Shaping a nanobody against a ParB/Sulfiredoxin domain-containing protein

The target is a ParB/Sulfiredoxin domain-containing protein from Erysipelotrichales, or possibly one domain of it.

Target sequence: MRIIKVDISQINYQYRDYDQNLYDSVMRIGFSFPIQLIIKDNKYLCLDGHKRLSVLQDILEKNPQYKRGSQVYVLIKNNDNIRSNDCWRGRNSH

The binder is a nanobody of 114 residues, numbered sequentially along the chain and not by an antibody scheme.

Starting sequence: QVQLVESGGGLVQAGGSLRLSCAASGSNISNMTTGWYRQAPGKQRELVAAIRNRGTTEYADSVKGRFTLSRDNAKNTVYLQMNSLKPEDTAVYYCNVKLGGDYWGQGTQVTVSS

The site spans the target's stretch from Asp7 to Tyr18 and its helix around Gln57 to Glu61, with Pro64 just beyond. All structures and effects on binding here are a prediction model's estimates, not measurements. Each step mutates the baseline, the best design so far, and is compared with it.

Problem 1. The starting nanobody has no reliable pose, so its Ser27, in CDR1, has no known partner. What does Ser27Trp do?

Solution. Predicted binding is improved, and this variant becomes the baseline. Trp27 packs against the target's Ser9 and hydrogen-bonds to it. The indole offers a broad surface along with a hydrogen-bond donor, which plausibly helps the loop settle.

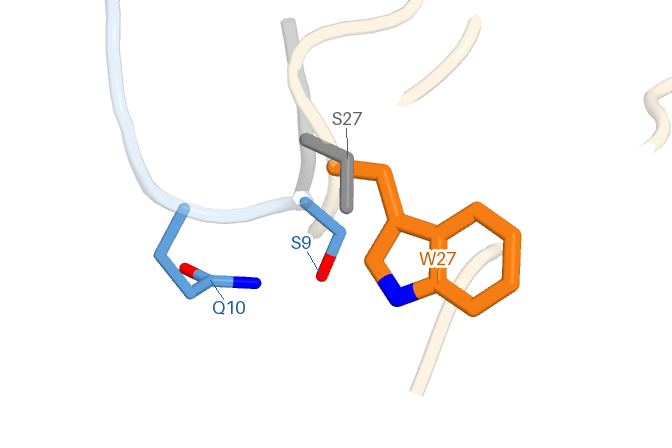
Ser27Trp beside the target's Ser9 and Gln10, with the old side chain in gray, the new one in orange and target residues in blue. Throughout, dashed lines are the polar contacts of just the one model drawn; a bond that most other predictions lack is treated as absent in the text.

Problem 2. The binder's Asn31 rests on the target's Tyr13 and hydrogen-bonds to its backbone. Thr33, also in CDR1, bonds to the target's Glu61 through both backbone and side chain, while Gly100 in CDR3 grazes Leu60 and Pro64. How does Asn31His/Thr33Ile/Gly100Ala fare?

Solution. It is far less likely to bind, by the model, and the baseline stays. No dependable pose emerges. Isoleucine lacks threonine's hydroxyl and histidine reshapes a bonding side chain, so polar contacts may be lost, but this step cannot apportion the blame.

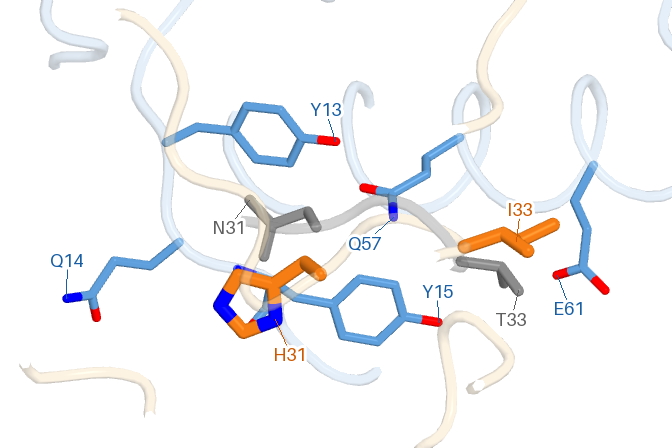
Asn31His and Thr33Ile near the target's Tyr13, Tyr15 and Glu61.

Problem 3. In CDR1, the backbone of Gly26 bonds to the target's Gln10, and Asn28 pairs backbones with Ser9 while hydrogen-bonding to Asn12. The binder's Gly100 still skims Leu60 and Pro64. What follows from Gly26Asn/Asn28Phe/Gly100Ala?

Solution. The variant outperforms the baseline in silico, and all three mutations carry forward. Positions 26 and 28 keep their backbone bonds, and Phe28 trades the bond to Asn12 for packing on the target's Gln10, Asn12 and Lys43. Ala100 remains a light contact, while the binder's Leu99 gains a backbone pairing with Glu61. Added packing is a reasonable explanation, though no single mutation can take the credit.

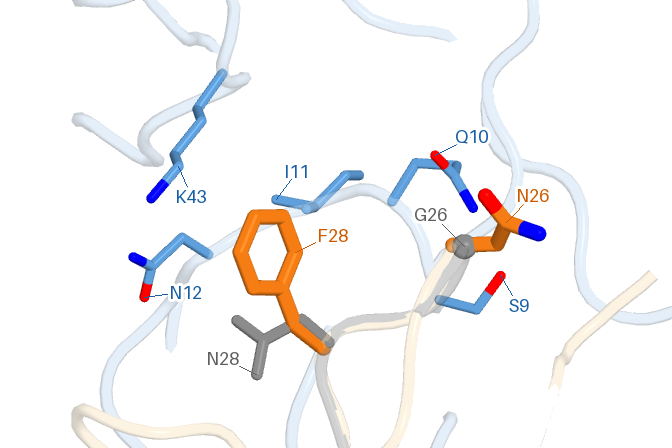
Asn28Phe and Gly26Asn with the target's Ser9, Gln10, Asn12 and Lys43.

Problem 4. The binder's Asn31 now lies against the target's Tyr13 and Tyr15, still bonded to the Tyr13 backbone. What happens with Asn31His alone?

Solution. Predicted binding is sharply reduced, so Asn31 stays. His31 packs on Tyr13 but loses the hydrogen bond and the Tyr15 contact. The binder's Asn53 gains a bond to the target's Glu61, yet Thr33 loses its backbone bond to that residue and Lys98 no longer packs on it. The ring apparently cannot stand in for the small amide, and the disturbance spreads.

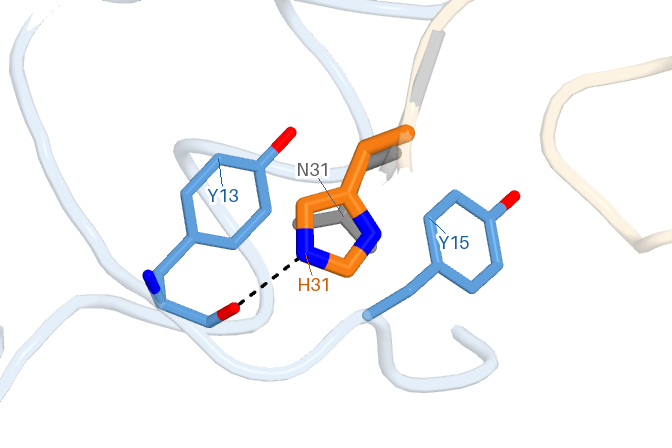
Asn31His next to the target's Tyr13 and Tyr15.

Problem 5. Gly101, in CDR3, only brushes the target's Pro64. What is the effect of Gly101Tyr?

Solution. It is predicted to destabilize the complex severely and is dropped. The model cannot place the variant with confidence. So faint a contact hardly explains the loss; perhaps the loop needs glycine's backbone freedom or has no room for a ring.

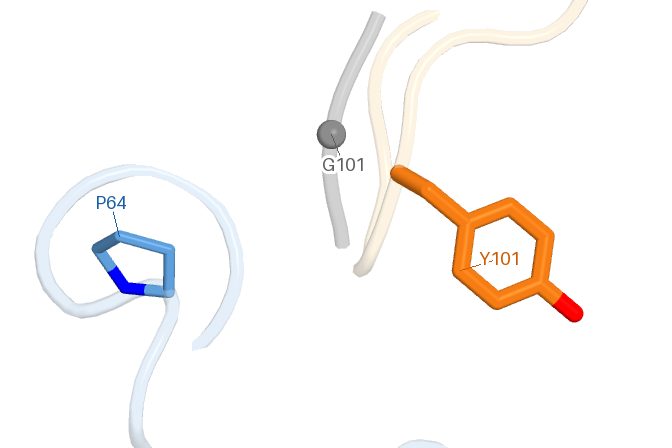
Gly101Tyr and the target's Pro64.

Problem 6. The binder's Trp27 sits on the target's Ser9 and bonds to it, and Asn31 holds Tyr13 and Tyr15. Leu99, in CDR3, packs on Ile8 and Leu60 and pairs backbones with Glu61. How does Trp27Tyr/Asn31Gln/Leu99Phe compare?

Solution. It underperforms badly in silico, and the baseline stands. Each mutation preserves the general chemistry, yet the pose becomes uncertain. Glutamine's extra carbon may misplace the amide, or phenylalanine may crowd the hydrophobic patch; the effects cannot be separated.

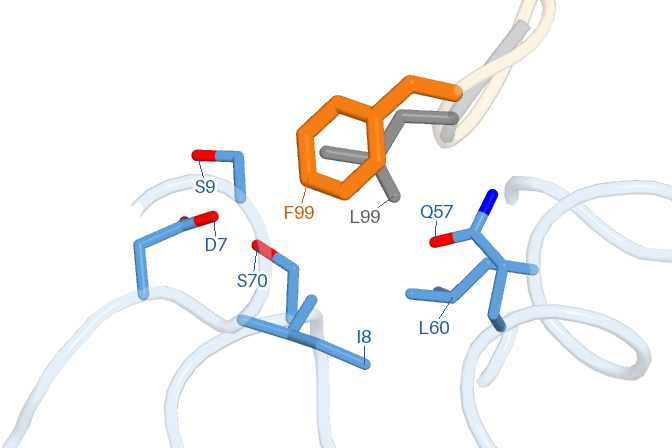
Leu99Phe among the target's Ile8, Ser9, Gln57 and Leu60.

Problem 7. The binder's Asn26 bonds through its backbone to the target's Gln10, Asn31 bonds to Tyr13, and Leu99 covers Ile8 and Leu60. What comes of Asn26Ser/Asn31Pro/Leu99Ile?

Solution. By the model, binding becomes much less likely, and none of the mutations is kept. There is no trustworthy pose to inspect. Proline removes the amide at 31 and constrains the loop, making it a suspect, although isoleucine's different branching could also matter.

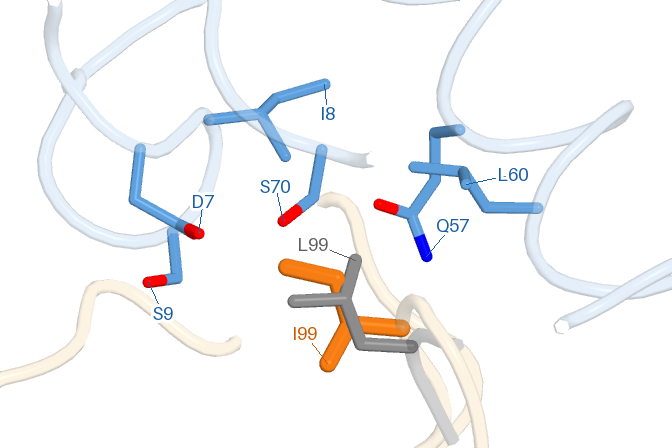
Leu99Ile among the target's Ile8, Ser9, Gln57 and Leu60.

Problem 8. The binder's Phe28 pairs backbones with the target's Ser9 and packs on Gln10, Asn12 and Lys43. Asn26 bonds to Gln10, and Gly101 lightly meets Pro64. What does Asn26Thr/Phe28Tyr/Gly101Leu do?

Solution. Predicted binding is greatly reduced, leaving the baseline in place. The variant finds no settled position. Losing glycine at 101 could be enough, as step 5 suggests, so this says little about Thr26 or Tyr28.

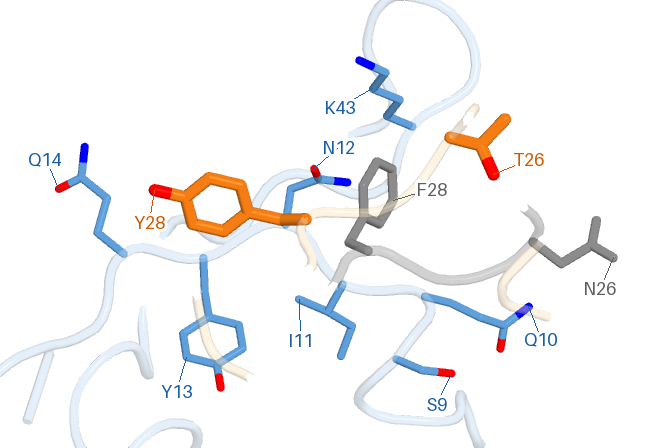
Phe28Tyr and Asn26Thr beside the target's Ser9 through Gln14 and Lys43.

Problem 9. Asn53, in CDR2, packs on the target's Tyr15 and hydrogen-bonds to Asp58. What is the result of Asn53Thr?

Solution. The mutation is predicted to destabilize the complex, though less drastically, and is set aside. Thr53 keeps the Tyr15 contact but not the Asp58 bond. The target's Glu61 also loses backbone bonds with the binder's Thr33 and Leu99, along with packing from Lys98. Threonine's shorter reach probably loosens the hold on the helix.

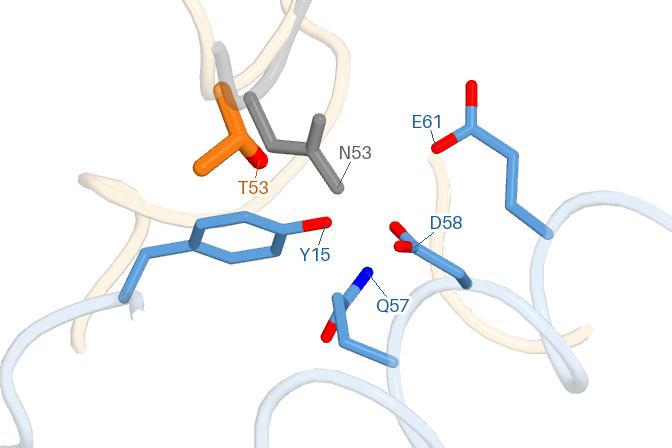
Asn53Thr with the target's Tyr15, Gln57, Asp58 and Glu61.

Problem 10. The binder's Asn31 bonds to the backbone of the target's Tyr13 and packs on both Tyr13 and Tyr15. How does Asn31Gly fare?

Solution. It strongly underperforms in silico, so Asn31 remains. No convincing pose survives. Since both a larger side chain and none at all do poorly, the position seems to need asparagine's particular reach and hydrogen bonding.

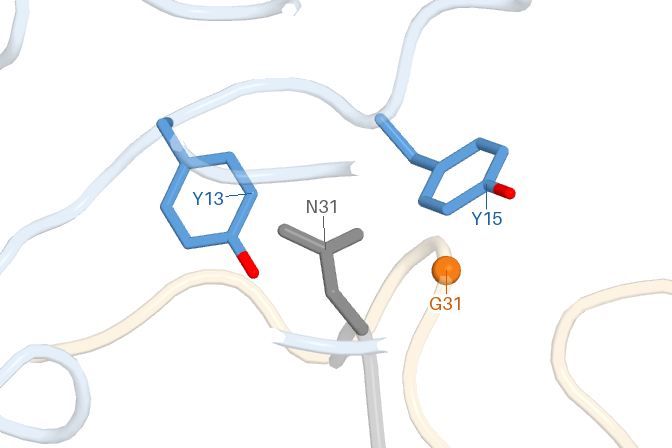
Asn31Gly next to the target's Tyr13 and Tyr15.

Problem 11. Arg54, in CDR2, lies on the target's Tyr15 and forms a salt bridge with Asp17. The binder's Phe28 packs on Gln10, Asn12 and Lys43, and Asn31 bonds to Tyr13. What happens with Phe28Tyr/Asn31Met/Arg54Asp?

Solution. The variant is much less likely to bind, by the model, and is discarded. Its placement is unreliable. Aspartate would bring a negative charge toward an acidic patch, and methionine lacks the amide at 31. Either could account for the drop.

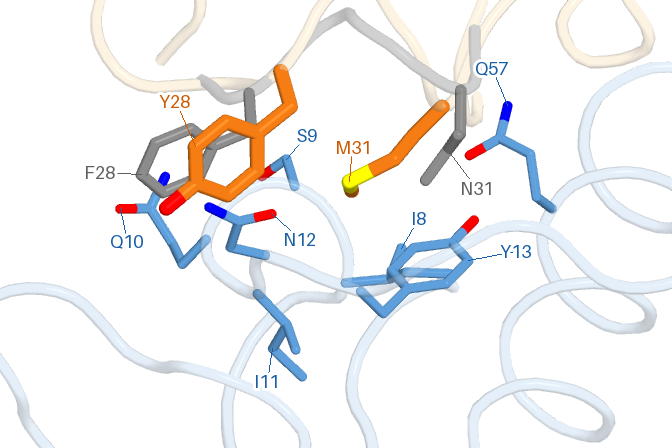
Phe28Tyr and Asn31Met, overlaid on the baseline's pose, near the target's Ser9, Gln10, Asn12 and Tyr13.

Problem 12. The binder's Arg54 combines packing on the target's Tyr15 with the salt bridge to Asp17. What does Arg54Leu do by itself?

Solution. Predicted binding is reduced by a wide margin, and Arg54 is retained. The model offers no firm pose. Leucine could in principle pack on a tyrosine, so the missing charge and reach are the likelier causes.

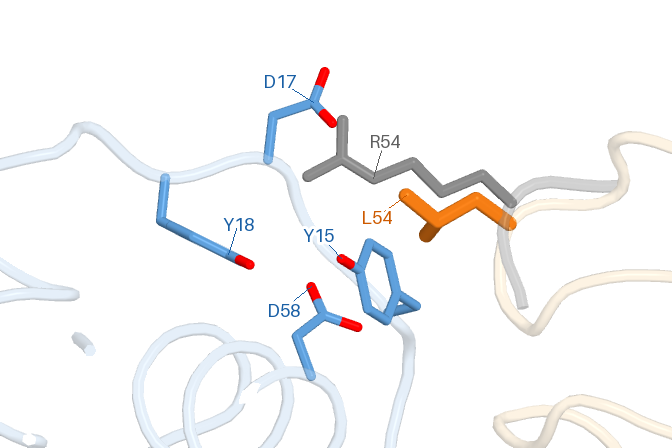
Arg54Leu, overlaid on the baseline's pose, with the target's Tyr15, Asp17, Tyr18 and Asp58.

Problem 13. The binder's Phe28 pairs backbones with the target's Ser9 and lays its ring against Gln10, Asn12 and Lys43. How does Phe28Ile compare?

Solution. It is predicted to stabilize the complex and becomes the baseline. Ile28 keeps the backbone pairing and the packing on Gln10 and Asn12, exchanging Lys43 for the target's Ile11. The binder's Arg54 gains a salt bridge with Asp58, and Ala100 pairs backbones with Leu60, while Leu99 loses its pairing with Glu61. The compact, branched side chain seems to let the nanobody seat itself better.

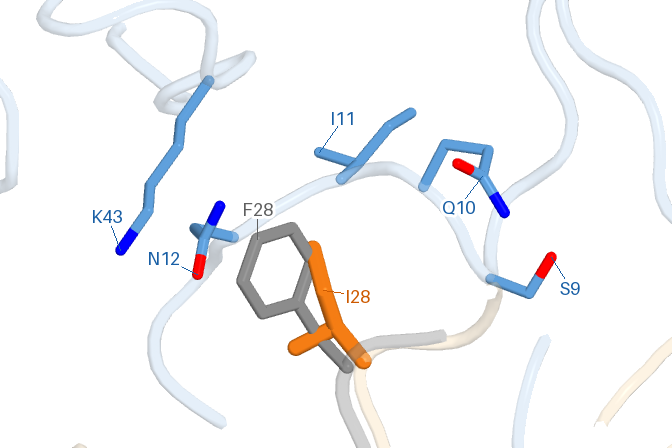
Phe28Ile with the target's Ser9, Gln10, Ile11, Asn12 and Lys43.

Problem 14. In this baseline, the binder's Asn31 packs on the target's Tyr13 and bonds to its backbone. What does Asn31His do in the new setting?

Solution. Once more the variant underperforms heavily in silico and is not kept. This time even the pose is in doubt, suggesting that the need for asparagine persists with Ile28 nearby.

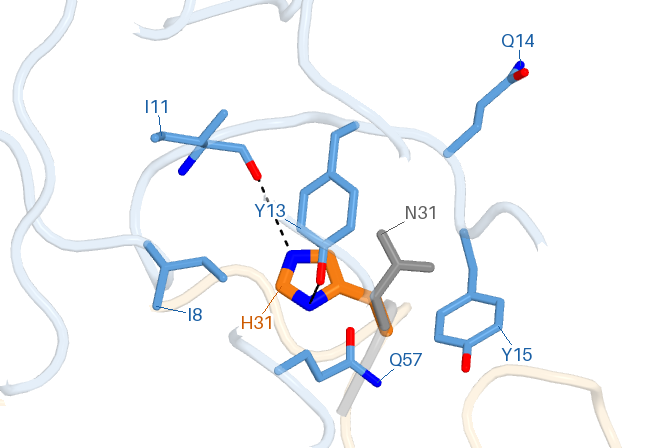
Asn31His near the target's Ile11, Tyr13, Gln14 and Tyr15.

Problem 15. The binder's Gly101 now grazes the target's Leu60 as well as Pro64. What follows from Gly101Pro?

Solution. Binding is far less likely, by the model, so glycine stays. No clear pose results. Proline and tyrosine differ widely, but both add bulk and restrict the backbone, which may be what this part of CDR3 cannot accept.

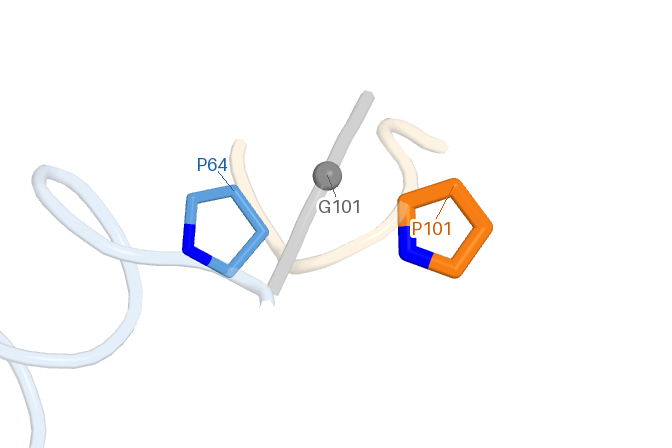
Gly101Pro, overlaid on the baseline's pose, beside the target's Pro64.

Problem 16. The binder's Ile28 packs on the target's Gln10, Ile11 and Asn12 and pairs backbones with Ser9. What is the effect of Ile28Ser?

Solution. Predicted binding is steeply reduced, and Ile28 stays. The model no longer settles on a pose. Serine could still make the backbone bond, so the loss probably reflects missing side-chain packing.

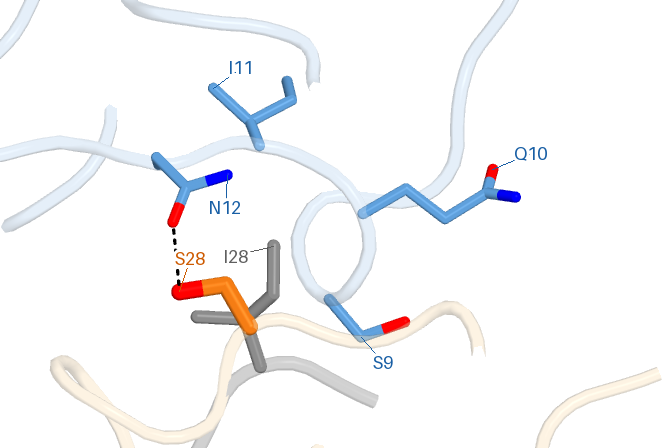
Ile28Ser with the target's Ser9, Gln10, Ile11 and Asn12.

The best design overall comes from step 13 and carries Gly26Asn/Ser27Trp/Asn28Ile/Gly100Ala. It far outperforms the start in silico and has a confidently predicted interface.

Final sequence: QVQLVESGGGLVQAGGSLRLSCAASNWIISNMTTGWYRQAPGKQRELVAAIRNRGTTEYADSVKGRFTLSRDNAKNTVYLQMNSLKPEDTAVYYCNVKLAGDYWGQGTQVTVSS

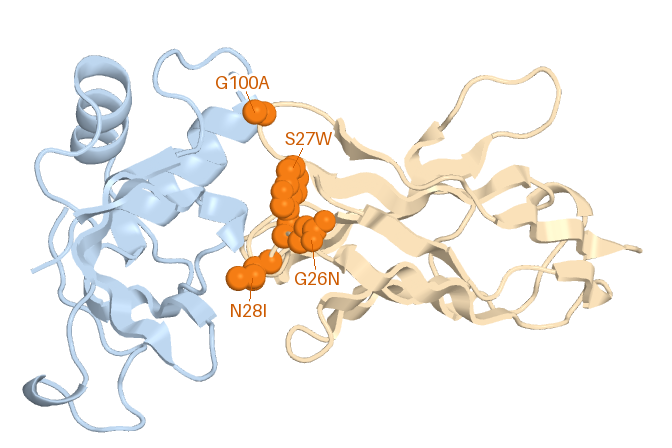
The final complex, with the target in pale blue, the binder in pale orange and side chains that differ from the start as orange spheres.

Along the target's Ser9 to Tyr13, the predictions favor a CDR1 that combines backbone bonds at 26 and 28 with close packing. Tryptophan at binder position 27 covers Ser9, alongside Met32. Position 28 prefers a branched hydrophobe, with isoleucine ahead of phenylalanine and far ahead of serine. Position 31 favors asparagine, bonded to the Tyr13 backbone.

Around the target's Tyr15, Asp58 and Glu61, the model favors polar and positive partners: Asn53 and Arg54 pack on Tyr15 and engage Asp58, while Thr33 bonds to Glu61 and Lys98 packs against it. The binder's Leu99 covers the hydrophobic Ile8 and Leu60, and Ala100 meets Leu60 and Pro64, though positions 26, 33, 99 and 100 are never varied alone and 32 and 98 not at all. The predictions argue against replacing Asn31 or Asn53, removing the positive charge at 54, shrinking 28 to a small polar residue, or giving up glycine at 101, however little it touches.